# A Helical Minibinder on an HDIG Domain Protein: Worked Interface Problems

A tryptophan on a helix gives this site its character: a broad aromatic surface, with greasy side chains on one side and a loop carrying an arginine on the other. It belongs to an HDIG domain protein from Shuttleworthia, the target here. The binder is a small helical protein that lays its helices 1 and 3 against the site. All structures and binding effects below are computed predictions; nothing has been measured.

Target: MIQLSEQVNPDYIILVEDILSDADFQSLEQYRQHISSNRLQHSINVSYLSWWLARKMNADERMAARAGLLHDFCMYDFYDPANACNESQLLHHPKVAAETSRSHFEISQIEYEAILTHMYPFGPRPLSKVGWIVSHADKMSAFSEMTHVRLGLNRRGRLIPLCGNCA

Starting binder: GRDRLEELRFRVELLQALYVFASERLTDPERRERLRREVRAARRALGDAGGDPEQLAALERFLERVIDRAIADAFSQ

Modelled complex:
């Protein structure tokens, strides 16, 4: 659960609040993602970092924030053997996330493709600036969460707004 | 060709954004300086490559290594 009173940039939250308020999306909190995080928190980390990168690079902020937030929108436990399939979850989950996202929200083709390609180089090559941003933000977020290193983050590996006290 | 050059230009810009991010958050100056040198090297390689497919492929391999290392460095002590 995000405490929104001090650290969340309002320019970010307005882009994604429809997704964050969705009950199915909020249910991602129940799934493990990395040693110190759950899928909801990981998705928020990737979303915020994608938004930040897009601002720095003059790419589409809205698409980056939304595709980043939705990139792991899979309502199942990756680690439960009952969910095993013929291909690895590395290759499978981006397809599930892209379809789940499209069924729950209005998303652009660019957002859909960014979700689908976020595991490059282990999967398809990104097709847009947004796709490259989300793929890199995912790596950055995963590494931060696995190492418990602060990246403008609190001690628990959560991203904080890069402009905490900015105007 | 041209689409690959523009893609790689964007990926070099992404590496530059990582440098800005790291320089604002991390305190290890040797890792910041290494990242700065890698950004400069990537920009030179981009400029030198033009449309040459072999040089663009070499730049792509360089970027993949450098970005992974930059991320790891940004989060290590």
């Amino acid at each position: 659960m995000i405490q929104l009173s001090e650290q969340v940039n309002p320019d970010y939250i307005i882009l994604v609040e429809d997704i964050l308020s969705d009950a199915d999306f909020q249910s991602l909190e129940q799934y493990r993602q990395h040693i110190s995080s759950n899928r909801l928190q990981h998705s928020i980390n990737v979303s915020y970092l994608s938004w930040w990168l897009a601002r720095k690079m003059n790419a589409d902020e809205r698409m980056a924030a939304r595709a980043g937030l939705l990139h792991d929108f899979c309502m199942y436990d990756f680690y439960d053997p009952a969910n095993a399939c013929n291909e690895s979850q590395l290759l499978h989950h981006p397809k599930v996330a892209a379809e789940t996202s499209r069924s729950h929200f209005e998303i652009s083709q660019i957002e859909y493709e960014a979700i689908l390609t976020h595991m490059y180089p282990f999967g398809p090559r990104p097709l847009s600036k947004v796709g490259w941003i989300v793929s890199h933000a995912d790596k950055m977020s995963a590494f931060s969460e696995m190492t418990h290193v602060r990246l403008g983050l609190n001690r628990r590996g959560r991203l904080i707004p890069l402009c905490g006290n900015c105007a | 060709g041209r689409d690959r050059l523009e893609e790689l230009r964007f990926r070099v810009e992404l590496l530059q954004a990582l440098y800005v991010f790291a320089s604002e958050r991390l305190t290890d100056p040797e890792r910041r300086e290494r990242l700065r040198r890698e950004v400069r090297a990537a920009r030179r390689a981009l400029g030198d490559a033009g449309g040459d497919p072999e040089q663009l492929a070499a730049l792509e391999r360089f970027l993949e290594r450098v970005i992974d290392r930059a991320i790891a460095d940004a989060f290590s002590q």

The tryptophan is the target's W132, and the arginine is its R125. In the starting model, binder residues E7, F10 and R11 on helix 1 lie against W132, while E7 and E60 form salt bridges with R125. Farther along helix 1, L14, L18 and F21 meet the target's hydrophobic residues.

Each problem changes the parent, meaning the best-ranked design so far.

## Helix 3 beside the Y120–F122 loop

Problem: Position 68 of the binder is on helix 3. What happens when its acidic side chain becomes a long basic one, D68R?

Solution: The mutation is predicted to be strongly beneficial, and D68R becomes the parent. D68 forms a salt bridge with the target's K139. R68 gives that up, hydrogen-bonds to the backbone of the target's P121 and lies against P121 and F122. The pose also shifts, and the binder's R11 gains a hydrogen bond to the target's Y120. The longer side chain probably helps by reaching the loop, though the shift makes its own share hard to separate.

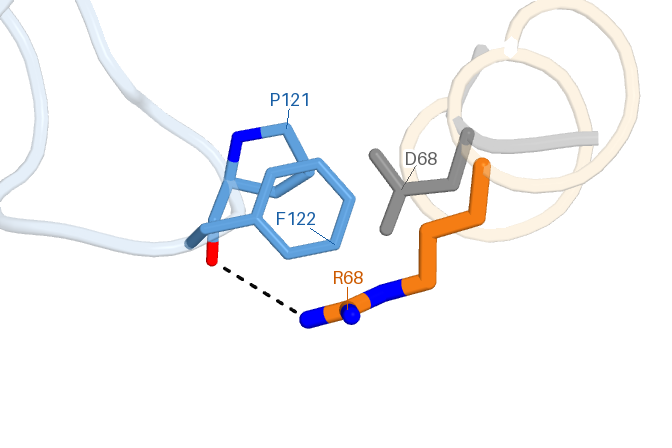
D68R, with the old side chain in gray, the new one in orange and the target's P121 and F122 in blue. In every panel, a dashed line is a polar contact in that particular model; the text goes by what most predictions agree on, which may be fewer bonds.

## The middle of helix 1

Problem: L14 sits midway along helix 1. Does L14I, which keeps the atom count and the greasiness but moves the branch point, matter?

Solution: This candidate ranks lower than the parent, which stays in place. L14 touches the target's L53, M57, W132, I133 and H136; I14 keeps only the last three. Isoleucine's different shape may fill the L53 and M57 side less well. The pose moves too, and the hydrogen bonds from R11 to Y120 and from R68 to the P121 backbone disappear, so the loss is not purely local.

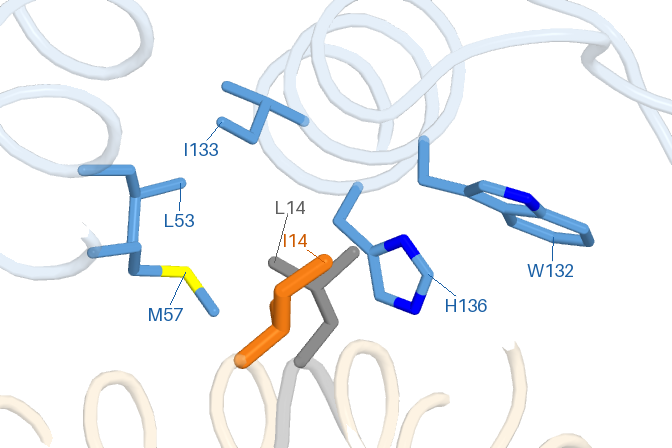
L14I, drawn with the target's L53, M57, W132, I133 and H136.

Problem: R11, one turn earlier on helix 1, has a positive charge and lies near the target's R125, also positive. Does the neutral, hydrophobic replacement R11V relieve the interface?

Solution: Predicted binding is much weaker, and the parent is kept. R11 hydrogen-bonds to the target's Y120 and rests against W132. V11 still touches W132 but has no polar group with which to replace the hydrogen bond. That loss probably outweighs any relief from removing the like charge.

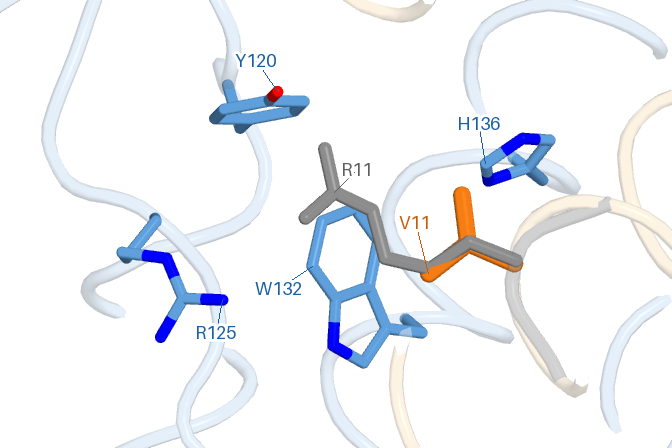
R11V, drawn with the target's Y120, R125, W132 and H136.

Problem: F10 is R11's neighbor on helix 1. What does F10K do, putting a charged, flexible chain where an aromatic ring was?

Solution: The mutation is predicted to be highly deleterious, so the parent does not change. F10 sits among the target's M57, K129, W132 and I133. With K10, the model no longer settles on a trustworthy placement, so no new contacts can be read. A positive charge near K129 and among hydrophobic residues is a likely cause.

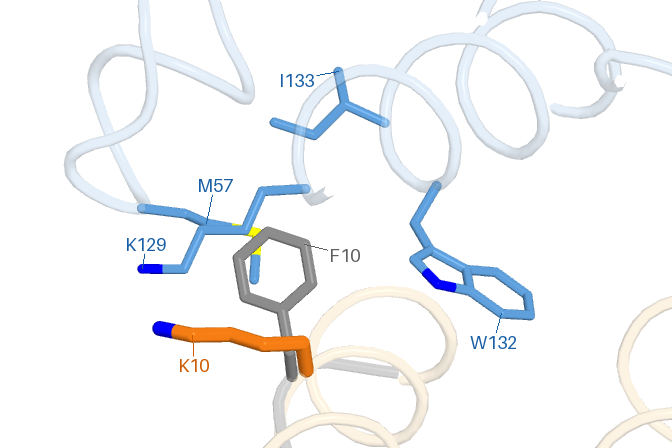
F10K, laid onto the earlier design's pose, with the target's M57, K129, W132 and I133.

## Helix 3 between P121 and K139

Problem: I67 on helix 3 is next to the newly placed R68. Does trimming it by one carbon, I67V, cost anything?

Solution: The smaller side chain is expected to enhance affinity, and I67V joins D68R in the parent. Both I67 and V67 touch the target's P121 and K139, while R25, far away on helix 1, loses its contact with F143. These contacts do not explain the gain; a slightly better fit for the smaller side chain is only a possibility.

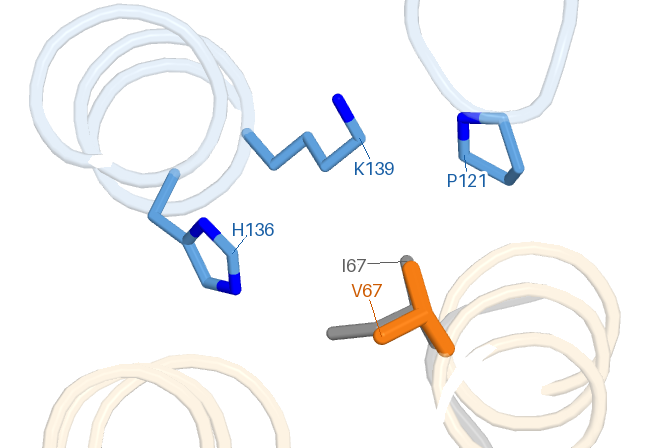
I67V, drawn with the target's P121, H136 and K139.

## Helix 1 from F143 back to W132

Problem: A22 lies toward the far end of helix 1. Can the position take a long, acidic side chain, A22E?

Solution: This candidate ranks far lower, and the parent carries on. A22 rests against the target's F143, whereas E22 has only marginal contact with it. Elsewhere, R11 loses its hydrogen bond to Y120, and L18 no longer meets F143. Glutamate is both larger than alanine and charged, and either property could be what disturbs this greasy spot.

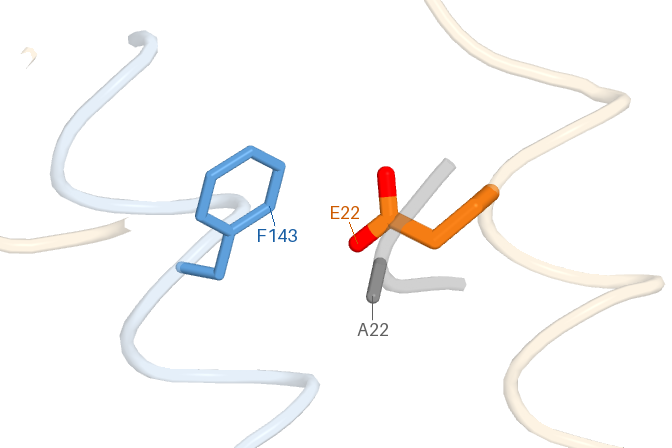
A22E, with the old binder laid onto the new pose and the target's F143 shown.

Problem: Position 10 returns with a different replacement. Is F10V, smaller and without a ring but still hydrophobic, tolerated?

Solution: The mutation is predicted to be neutral, and the parent is retained. V10 still touches the target's M57 and K129 but loses W132 and I133. The lost contacts alone would suggest a penalty, yet none is predicted. Set beside F10K, the result suggests that hydrophobic character matters more here than the aromatic ring.

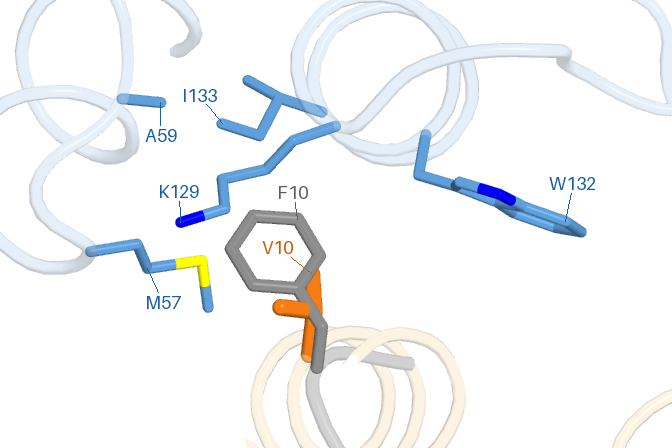
F10V, drawn with the target's M57, A59, K129, W132 and I133.

Problem: A22 also returns. If charge were the only difficulty with glutamate, a greasy side chain should do well. Does A22L?

Solution: Predicted binding is again much weaker, and the parent stands. L22 does touch the target's F143, as A22 does, but L18 loses F143, F21 loses L49 and V67 loses K139. Since leucine is uncharged, bulk is the likelier problem: a larger side chain here seems to push neighboring contacts out of place.

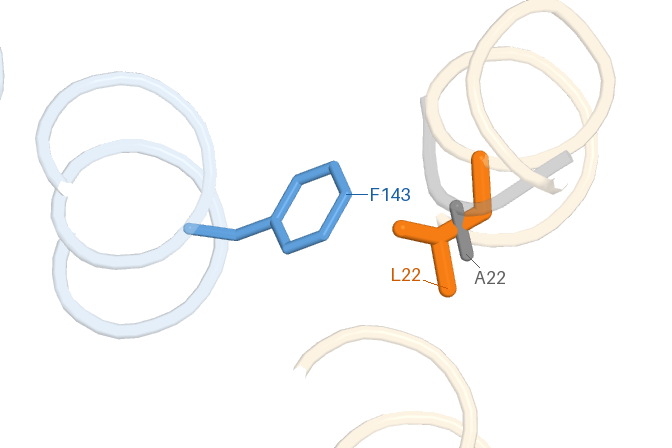
A22L, with the old binder laid onto the new pose and the target's F143 shown.

## R125 and the length of helix 1

Problem: E60 on helix 3 faces the target's loop arginine. What does E60Q do, keeping the size nearly constant while removing the charge?

Solution: This mutation is expected to reduce affinity sharply, and the parent is unchanged. E60 forms a salt bridge with the target's R125; Q60 is left with only a slight contact. R11's hydrogen bond to Y120 is lost as well. With size almost matched, the missing negative charge is the natural explanation.

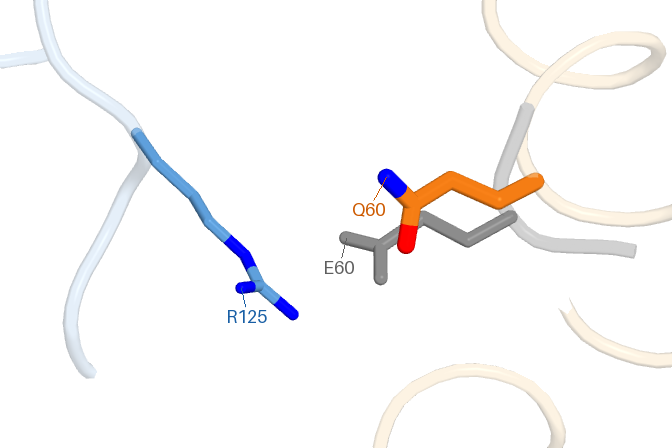
E60Q, drawn with the target's R125.

Problem: R25 is near the end of helix 1, close to hydrophobic target residues. Does R25L, greasy in place of charged, suit them better?

Solution: The candidate ranks lower, so the parent remains. R25 touches the target's M146, while L25 reaches F143, S144 and V149. Meanwhile A22 loses its contact with F143. The new contacts look favorable on paper and do not account for the decline, a reminder that more contacts need not mean stronger predicted binding.

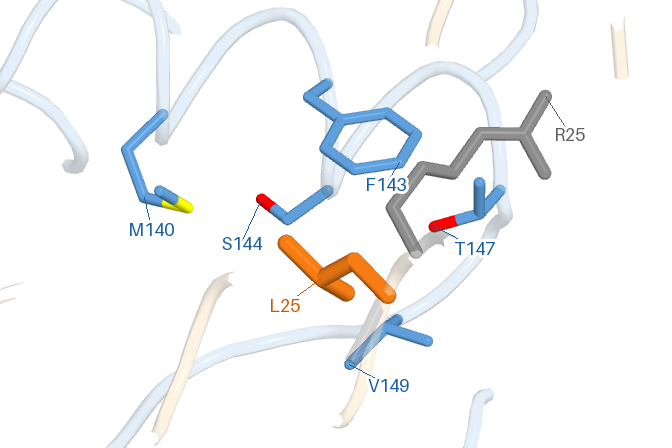
R25L, with the old binder laid onto the new pose and the target's M140, F143, S144, T147 and V149.

Problem: R11 sits near the target's R125. Would the opposite charge, R11E, turn a repulsion into an attraction?

Solution: Predicted binding is far weaker, and the parent holds. The model gives no reliable placement for E11, so its contacts cannot be compared with those R11 makes to Y120 and W132. Charge pairing with R125 alone would have suggested a gain, and the available contacts do not show why it fails to appear.

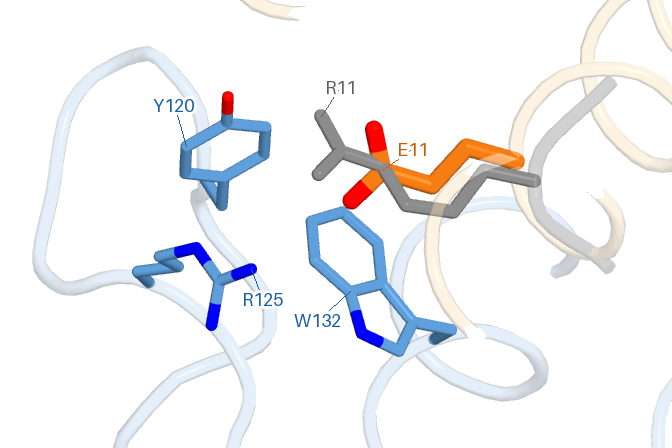
R11E, laid onto the earlier design's pose, with the target's Y120, R125 and W132.

Problem: F21 lies among hydrophobic target residues along helix 1. What follows from F21I, which gives up the ring for a smaller, branched side chain?

Solution: There is essentially no predicted change, and the parent is kept. F21 touches the target's L49, M140, F143, S144 and L151; I21 keeps only M140. R25 picks up a contact with F143, which may offset part of the loss. As at position 10, a smaller hydrophobic side chain appears acceptable.

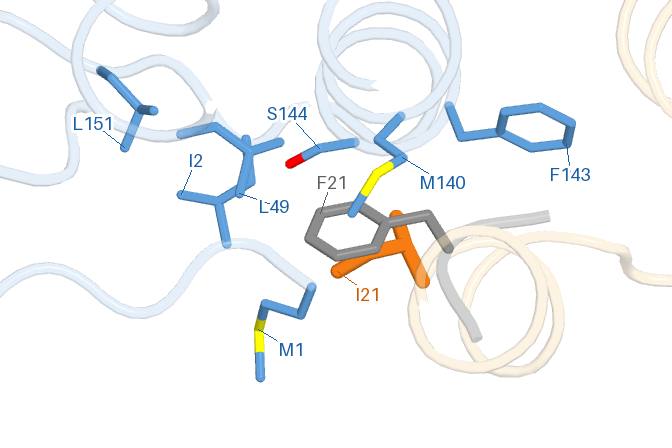
F21I, drawn with the target's M1, I2, L49, M140, F143, S144 and L151.

Problem: At position 14, what if the size stays similar but the side chain becomes polar, as in L14Q?

Solution: The mutation is predicted to be strongly deleterious, and the parent stays. L14 lies among the target's L53, M57, W132, I133 and H136, but the model finds no dependable position for Q14. Burying a polar amide among mostly hydrophobic neighbors is a probable cost.

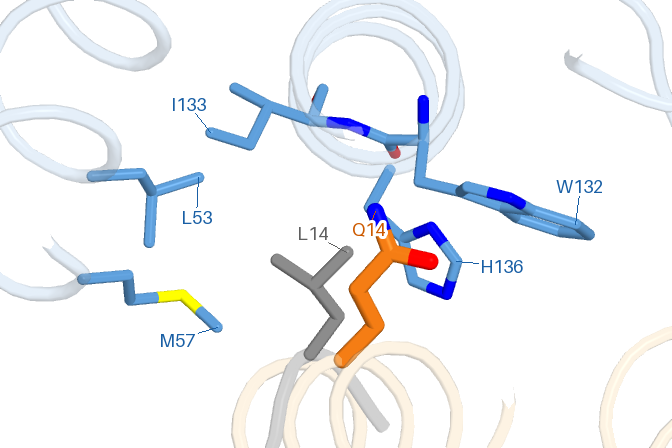
L14Q, laid onto the earlier design's pose, with the target's L53, M57, W132, I133 and H136.

## The R125 and F143 contacts revisited

Problem: E60 can also be shortened without losing its charge. How does E60D fare?

Solution: This candidate ranks higher and becomes the parent, now carrying D68R, I67V and E60D. Both E60 and D60 form a salt bridge with the target's R125, so the contacts do not show where the gain comes from. Together with E60Q, the result points to negative charge as the feature to keep.

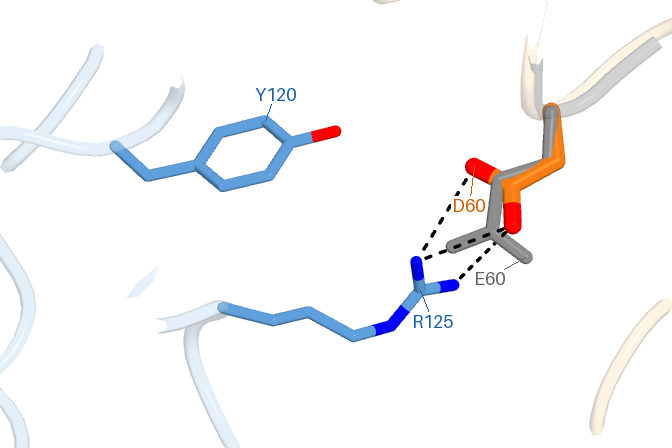
E60D, drawn with the target's Y120 and R125.

Problem: A22 has been tried with a long acid and a greasy chain. Does the more compact, uncharged but polar A22N fit?

Solution: Predicted binding is much weaker, and the parent is not replaced. The binder takes up a different pose, in which N22 has only a faint contact with the target's M140 and none with F143. Asparagine, like glutamate and leucine, is larger than alanine, so limited space remains the simplest shared explanation.

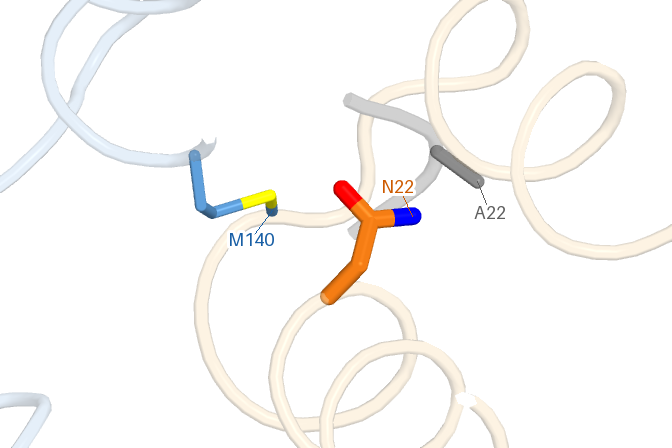
A22N, with the old binder laid onto the new pose and the target's M140 shown.

The best-ranked design is therefore the parent with D68R, I67V and E60D, predicted to bind far better than the starting binder.

Final binder: GRDRLEELRFRVELLQALYVFASERLTDPERRERLRREVRAARRALGDAGGDPEQLAALDRFLERVVRRAIADAFSQ

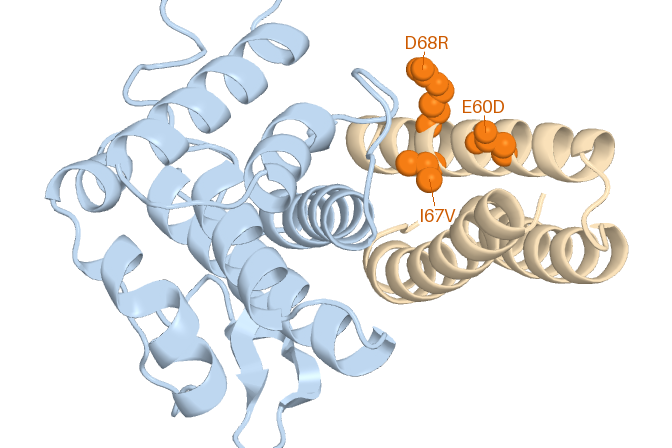
The whole final complex, with the target in pale blue, the binder in pale orange and the side chains that differ from the start as orange spheres.

## What this target wants from a binder

The predictions favor a hydrophobic stripe along helix 1. Position 14 does best with leucine, near the target's L53, M57, W132, I133 and H136; isoleucine is worse and glutamine much worse. Positions 10 and 21 also face hydrophobic residues, but each tolerates a smaller aliphatic side chain, while lysine at 10 is strongly disfavored.

Position 22, beside the target's F143, calls for alanine: every larger side chain tried ranks far lower. At position 25, arginine is preferred to leucine, for reasons the contacts leave open.

Around the loop, polar chemistry matters. Position 60 wants a negative charge for the target's R125, with aspartate ranked above glutamate. Position 11 favors arginine, which can reach Y120 and W132 despite the nearby like charge. At position 68, arginine is strongly preferred to aspartate and can hydrogen-bond to the backbone of P121, although a pose shift came with that change. Next to it, valine at 67 modestly improves on isoleucine.

The predictions advise against bulk at position 22, polar or charged replacements in the hydrophobic stripe, and loss of the negative charge facing R125.